# Shaping a minibinder for a YbgC/FadM thioesterase

The target is a YbgC/FadM family acyl-CoA thioesterase from a Rhodobiaceae bacterium. Its binding site combines a helical surface with a neighbouring strand, and mixes hydrophobic and charged side chains.

Target sequence: MSAAWPDLAGRIGEDGVHRLGVRVYYEDTDFSGVVYHASFLRFMERGRSDFMRWTGIDHNDLMDADGGLAFAVRKMTIDFIGSAGIDDVLSIETWMGDMRGASMLVKQRVLLDGRPIMIADVKVALVTRSGKPRRMPLWLRKIFAPHAPEGADVDGPE

Starting minibinder, 74 residues: GRRRRRRAFTFDFFFEIALAFAAAAAKDKNASMEVELKDLPDGSEVVVVKINPDDDDVYVVEFDPDGSFRFSRR

A model of the two together, with the target as the first chain:
Amino acid sequence: MSAAWPDLAGRIGEDGVHRLGVRVYYEDTDFSGVVYHASFLRFMERGRSDFMRWTGIDHNDLMDADGGLAFAVRKMTIDFIGSAGIDDVLSIETWMGDMRGASMLVKQRVLLDGRPIMIADVKVALVTRSGKPRRMPLWLRKIFAPHAPEGADVDGPE
Amino acid sequence: GRRRRRRAFTFDFFFEIALAFAAAAAKDKNASMEVELKDLPDGSEVVVVKINPDDDDVYVVEFDPDGSFRFSRR
């Protein structure tokens, strides 16, 4: 066995897509061995969380800004294409779509053997502690800029 | 004693409920769903779930903040 521990973090590839590997365990499946649809949601959440960590967003910076900021999911569109089972290894893909004002689109796929089995569009918004939308501050937009498509709102007033 | 505060319904909880509805549709493998948090005119919020939103006859589930829900067609 290698002396180095495996790295559990996802990776952003040259195509700009963040990929997190997930192995399916019994707890993720029903008695027939099929992954619960809710398990896919948890896998996708891990993907979004690991992507944020990779971009360098510090939880303390969000908590200190403007009395406490957080990202909240406002909308999700999900296409269920295929299924997965025990011991499968999934790739959770995450990348950015458009970013406008207080919100951004996070695009995700779940792949099994290179084939997408779930596709999702996730609209997230930056919110205050009271839940009110807040335009992303410039420092945050600049962190997302390398990952955003051309034409995203990465410049402008704070 | 410790006060147990009833947790407000979160998007993750509504996604699990929406996935239970979509599980029957996912046997089709082309099922889709849309879940959206909407602000009502009175300042309250509702989570709206649409199953196969591109169909001509869309079934909609609305979840109120107290955890109750209702079905409709649109």

None of these binders has been made or tested; all structures and outcomes are computed.

At the start, the binder's first strand pairs with the target backbone from R74 to F80, while its first helix lies against target H37, A38, L41, R42, M76 and F80. Every substitution is in the binder. Each mutant is built on the reference, the best design so far, and compared with it. Substitutions carry forward only when a mutant becomes the reference.

## Mutant 1

Q: Which way does the predicted affinity move with M to L at position 33?

A: It stays about where it is. The binder shifts, but leucine, like methionine, rests against target F80 and keeps the backbone hydrogen bond to target I78. Either hydrophobic side chain appears to serve.

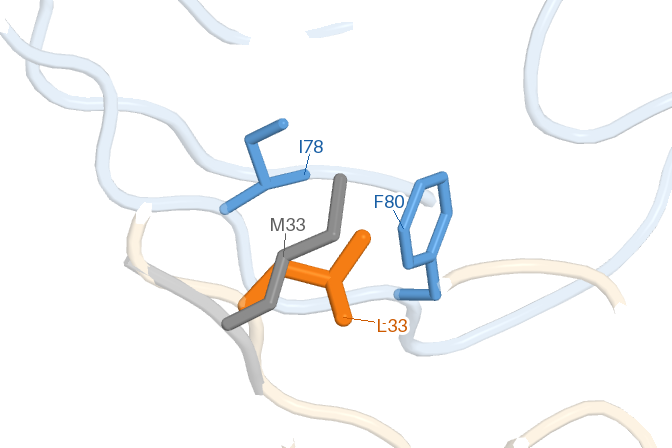
M to L at position 33 beside target I78 and F80, with the old side chain gray, the new one orange and target residues blue. In every panel, a dashed line is a polar contact in that particular model; the discussion ignores those that don't recur across predictions.

## Mutant 2

Q: Is the binder expected to bind better with F to Y at position 11?

A: Yes, better. This loop residue keeps its contact with target V73 and adds a hydrogen bond to target R48, presumably through the new hydroxyl. The binder also moves, bringing its F14 against target V73, R74 and K75. This becomes the reference.

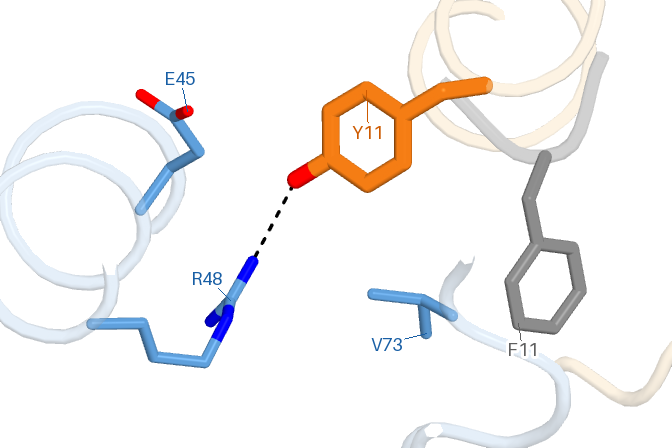
F to Y at position 11 near target E45, R48 and V73, with the old binder overlaid on the new pose.

## Mutant 3

Q: What do Y to N at position 11 and E to G at position 34 do to the modelled interaction?

A: They loosen it. Binder N11 loses the bond to target R48 and only grazes target V73, while binder G34 gives up packing against target K75. Asparagine may be too short, and glycine may destabilize the strand.

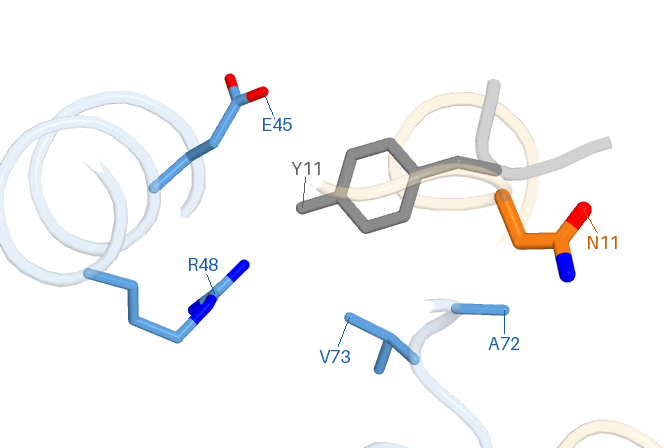
Y to N at position 11, with target E45, R48, A72 and V73.

## Mutant 4

Q: Where does the computed affinity go with L to I at position 19 and A to D at position 22?

A: Downward. In the binder's helix, position 19 loses its hold on target A38, L41 and R42. Binder D22 hydrogen-bonds to target H37 but lacks alanine's contacts with target L41 and F80, hydrophobic neighbours that probably suit a charge poorly. Either substitution could be responsible.

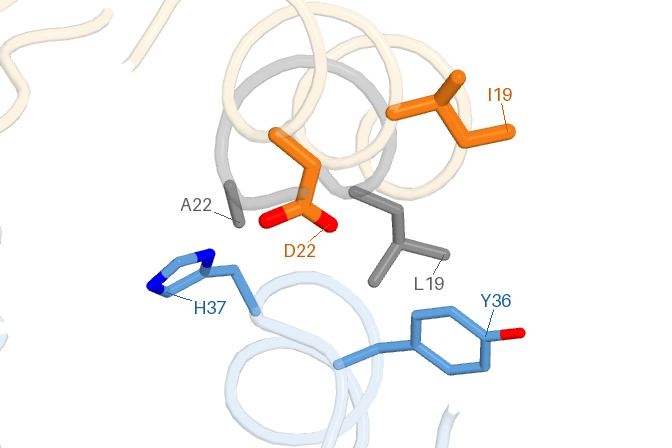
L to I at position 19 and A to D at position 22 near target Y36 and H37, with the old binder overlaid on the new pose.

## Mutant 5

Q: Does predicted binding improve with A to V at position 26 and K to R at position 29?

A: No, it is about the same. In the binder's loop, V26 meets target H37 with packing and a backbone hydrogen bond, and R29 reaches target V34. Binder Y11, however, loses target R48 and V73 as the pose changes, which may cancel the gains.

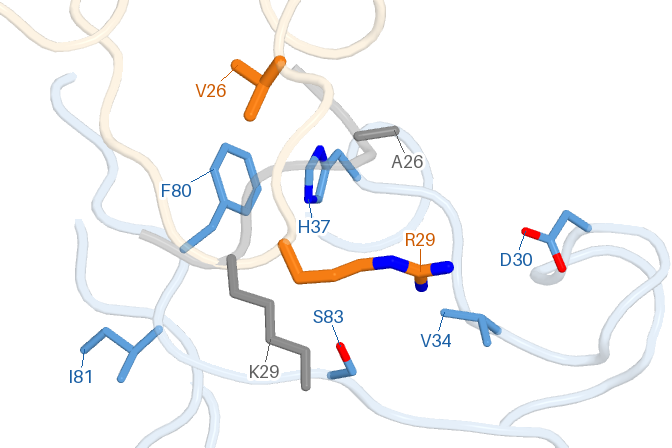
A to V at position 26 and K to R at position 29, with target V34, H37 and F80.

## Mutant 6

Q: How do R to A at position 2 and K to I at position 29 affect the computed interaction?

A: It holds, with no notable change. Position 2 has no lasting target contact either way. Binder I29 gains a contact with target G82, apparently too little to matter.

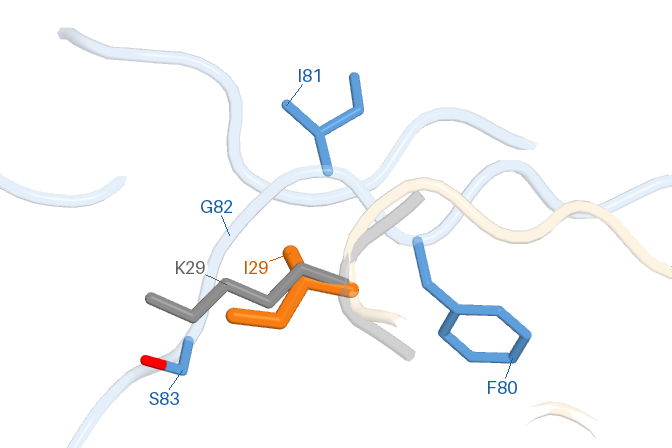
K to I at position 29, with target F80, I81, G82 and S83.

## Mutant 7

Q: Which direction does the expected affinity take with L to V at position 19 and N to Y at position 30?

A: Upward. The smaller binder V19 keeps target A38 and L41 but releases target R42. Position 30 trades a backbone hydrogen bond with target F80 for packing against target H37 and F80 and a hydrogen bond to that histidine, plausible partners for a polar aromatic ring. As the binder resettles, its D12 forms a salt bridge with target R48, which binder Y11 leaves. Neither substitution can take sole credit, and both enter the reference.

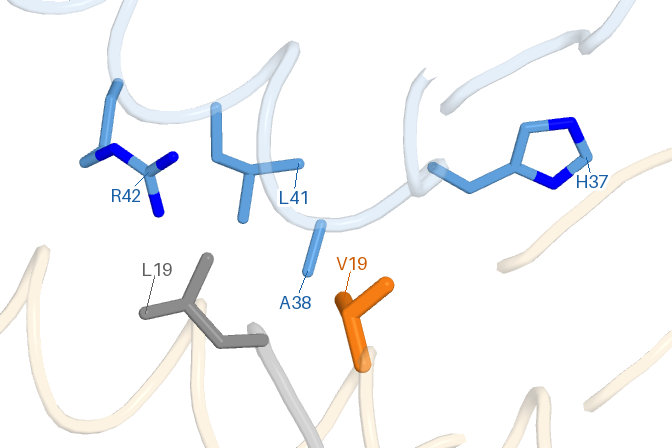
L to V at position 19, with target H37, A38, L41 and R42.

## Mutant 8

Q: Is better binding predicted with E to M at position 16 and Y to R at position 30?

A: No, worse. Binder M16 touches target L41 and R42 but, being neutral, loses the salt bridge to that arginine. Binder R30 lies against target I81, abandoning tyrosine's contacts with target H37 and F80. Both losses may contribute.

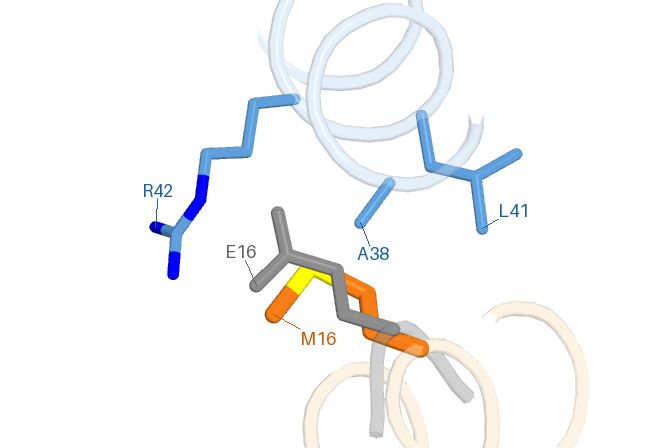
E to M at position 16, with target A38, L41 and R42.

## Mutant 9

Q: What happens to the modelled interaction with F to Y at position 15 and V to H at position 35?

A: It loosens greatly. In the reference, binder F15 lies along target V73 to M76, and binder V35 pairs with the backbone of target M76. The mutant cannot be placed reliably, so its contacts are unknown. Burying polar groups in this region may be costly.

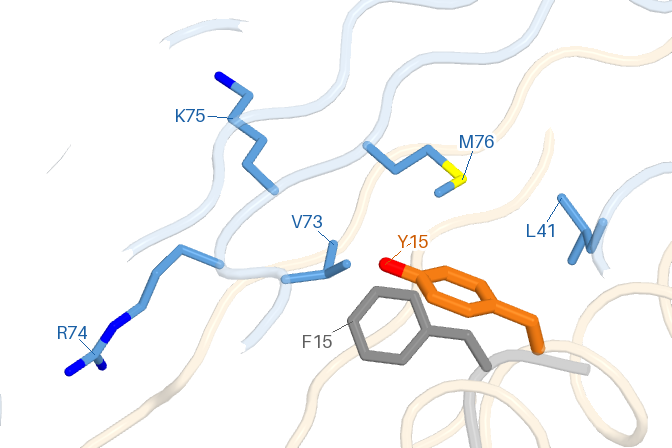
F to Y at position 15, with target L41 and V73 to M76.

## Mutant 10

Q: Which way does the predicted affinity go with R to T at position 2 and E to Y at position 34?

A: It essentially stays put. Position 2 loses only a glancing contact with target S130. Binder Y34 leans on target K75, which glutamate only brushes, with no evident benefit.

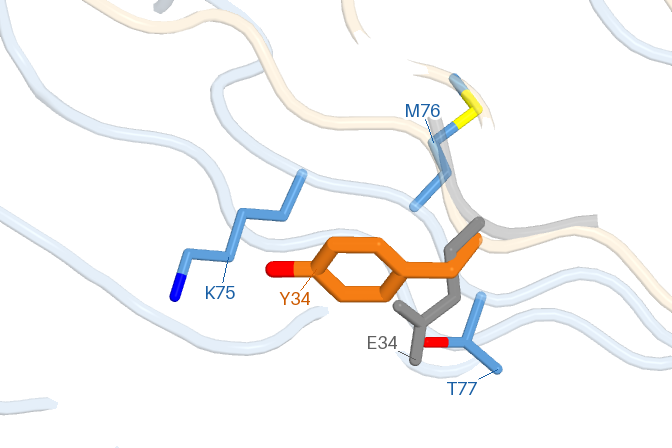
E to Y at position 34, with target K75, M76 and T77.

## Mutant 11

Q: Does computed binding improve with Y to W at position 11 and D to Y at position 12?

A: No, it is much the same. Binder W11 loses tyrosine's contact with target A72. Binder Y12 spreads across target L41, E45, R48, V73 and M76 and hydrogen-bonds to the backbone of that leucine. Removing aspartate ends both a like-charge encounter with target E45 and the salt bridge with target R48, so gains and losses may balance.

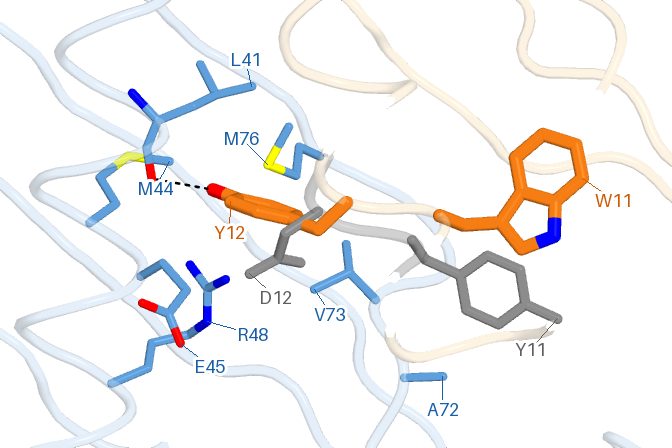
Y to W at position 11 and D to Y at position 12, with target L41, E45, R48, A72, V73 and M76.

## Mutant 12

Q: What do A to V at position 31 and S to T at position 32 do to the predicted interaction?

A: They tighten it. Binder V31 retains the backbone bond to target F80, and binder T32 hydrogen-bonds to target D79, where serine only packs. Both new side chains are beta-branched, which may favor the extended shape needed for strand pairing. Nearby, binder Y30 moves from target H37 to target I81 and G82, and binder K29 gains a backbone hydrogen bond to that histidine. The pair joins the reference.

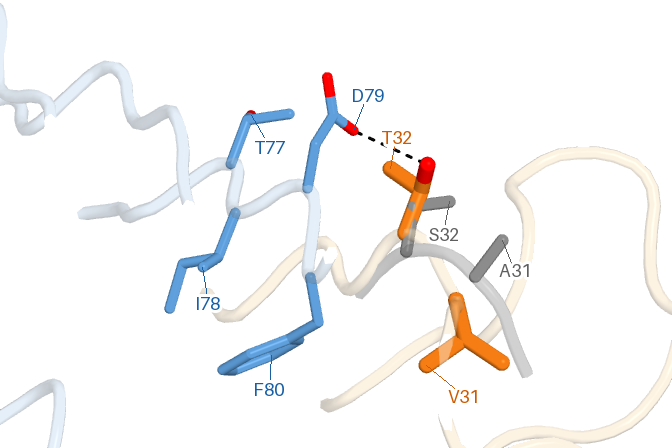
A to V at position 31 and S to T at position 32, with target T77 to F80.

## Mutant 13

Q: Where does the modelled affinity move with G to S at position 1 and V to L at position 35?

A: Upward. Binder L35 keeps the backbone bond to target M76, and its longer side chain now reaches the hydrophobic target M76 and I78. Position 1 makes no stable contact before or after, so leucine is the likelier cause, though the two change together. This is the new reference.

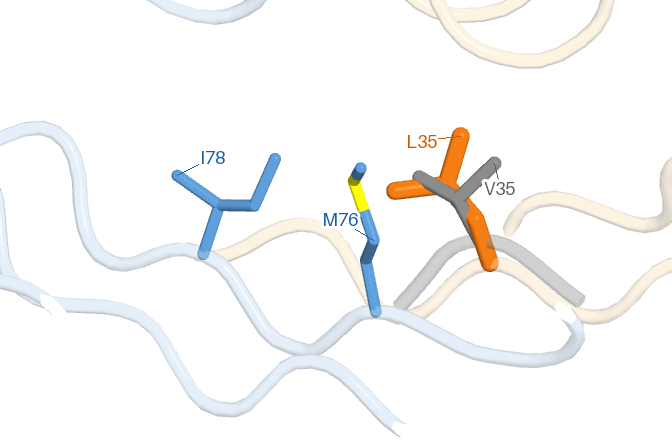
V to L at position 35, with target M76 and I78.

## Mutant 14

Q: Is the binder expected to bind better with L to S at position 35?

A: No, far worse. Serine loses the packing against target M76 and I78 and bonds to the backbone of target V73 and R74. The strand pairing slips by two residues: binder S35 now pairs with target R74, and binder V31 with target I78. A hydrophobic side chain here seems to keep the strands in register.

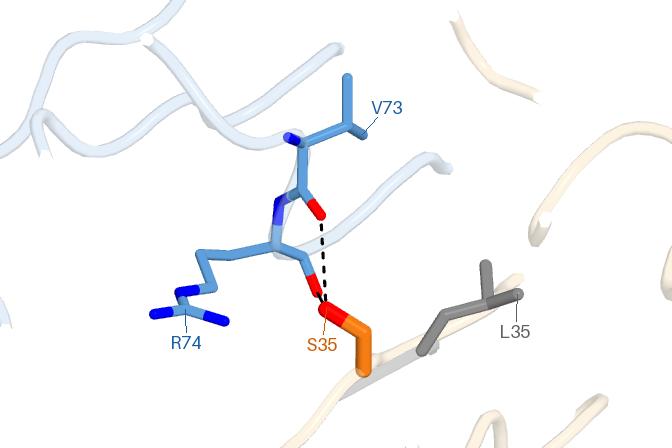
L to S at position 35 near target V73 and R74, with the old binder overlaid on the new pose.

## Mutant 15

Q: How do E to Q at position 16 and A to M at position 23 affect the computed interaction?

A: It holds about steady. Binder Q16 still lies against target L41 and R42, and a hydrogen bond to the arginine replaces the salt bridge, apparently an adequate exchange. Binder M23 touches target H37, as alanine does.

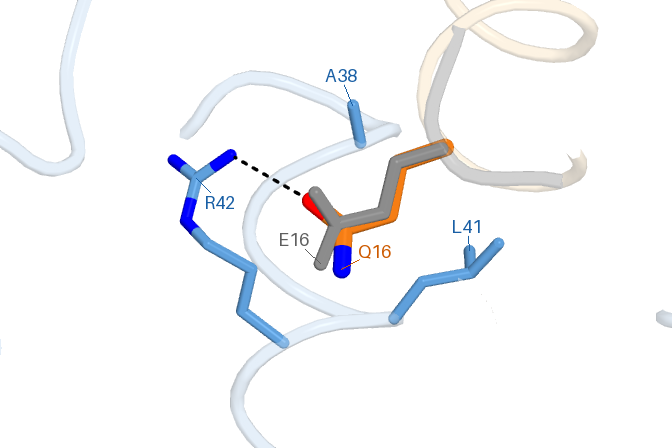
E to Q at position 16, with target A38, L41 and R42.

## Mutant 16

Q: Which direction does the predicted affinity take with A to L at position 8 and F to V at position 15?

A: Sharply downward. Binder V15 touches target L41 but loses the ring's broad contact with target V73 to M76, and binder D12 loses its salt bridge to target R48. Position 8 only skims the target in either form, so the missing ring is the likelier cause.

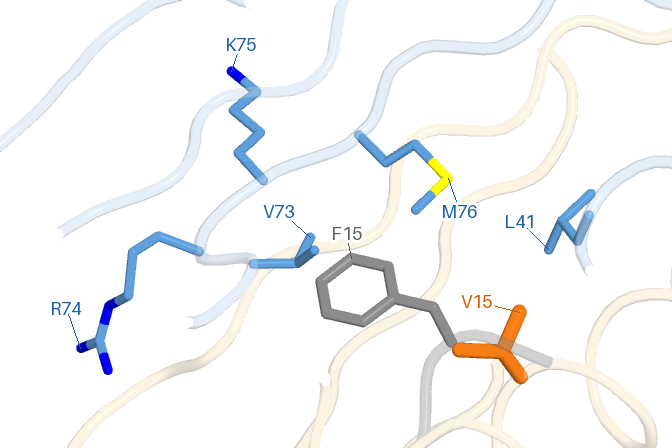
F to V at position 15, with target L41 and V73 to M76.

## Mutant 17

Q: Does modelled binding improve with R to L at position 3 and M to L at position 33?

A: No, it is about the same. Position 3 has no settled contact either way. Binder L33 again preserves the contacts with target I78 and F80, although binder L35 stops packing against target M76.

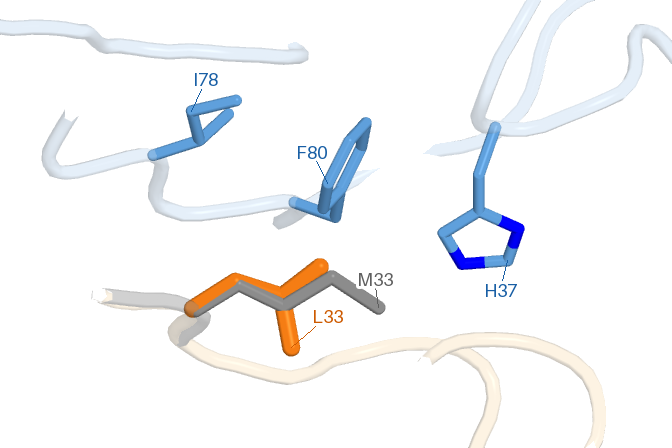
M to L at position 33, with target H37, I78 and F80.

## Mutant 18

Q: What do F to Y at position 9 and V to L at position 19 do to the predicted interaction?

A: They loosen it greatly. Position 9 comes away from target S49, position 19 leaves target H37, A38 and L41, and binder D12 loses its salt bridge. Leucine at 19 packs against the target in earlier designs, so either it no longer fits this interface or the new hydroxyl at 9 interferes. The contacts do not settle which.

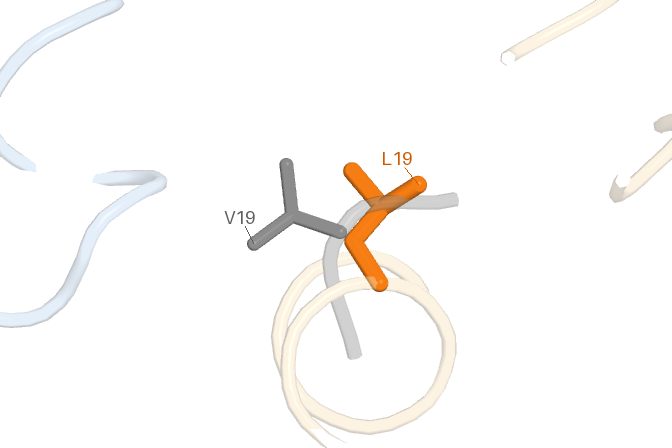
V to L at position 19, with the old binder overlaid on the new pose.

## The best design and what the target wants

Mutant 13 is the best overall and is predicted to bind far better than the start, with a confidently modelled interface. Its new residues are S1, Y11, V19, Y30, V31, T32 and L35.

Final sequence: SRRRRRRAFTYDFFFEIAVAFAAAAAKDKYVTMELELKDLPDGSEVVVVKINPDDDDVYVVEFDPDGSFRFSRR

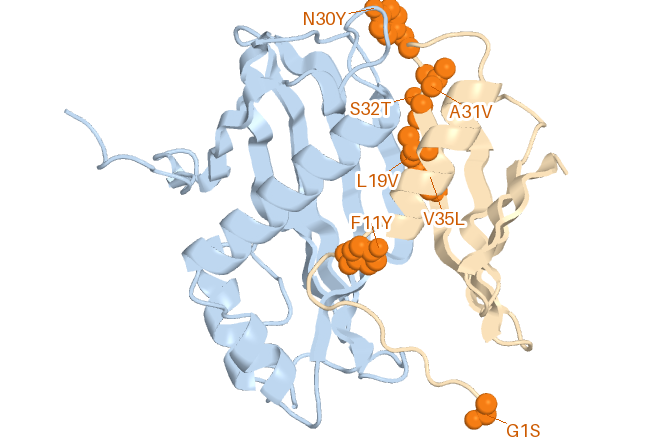
The whole final complex, with the target pale blue, the binder pale orange and side chains that differ from the start as orange spheres.

The predictions favor a binder whose positions 31, 33, 35 and 37 pair with the backbone of target F80, I78, M76 and R74, respectively. Leucine at 35 adds hydrophobic packing, and either methionine or leucine suits 33. Valine at 31 and threonine at 32 are favored together, beside a tyrosine at 30 that meets the target loop from I81 to S83.

In and near the binder's helix, they favor phenylalanine at 15 against the target strand and a compact valine at 19 against target H37, A38 and L41. Glutamate or glutamine at 16 partners target R42. Aspartate at 12 engages target R48, though tyrosine there is tolerated alongside tryptophan at 11.

The clearest thing to avoid is serine at 35. With less certainty, because they come from paired substitutions, the predictions also disfavor histidine at 35, tyrosine or valine at 15, aspartate at 22 and a return to leucine at 19. Extra packing at 26, 29 or 34 brings no clear predicted gain.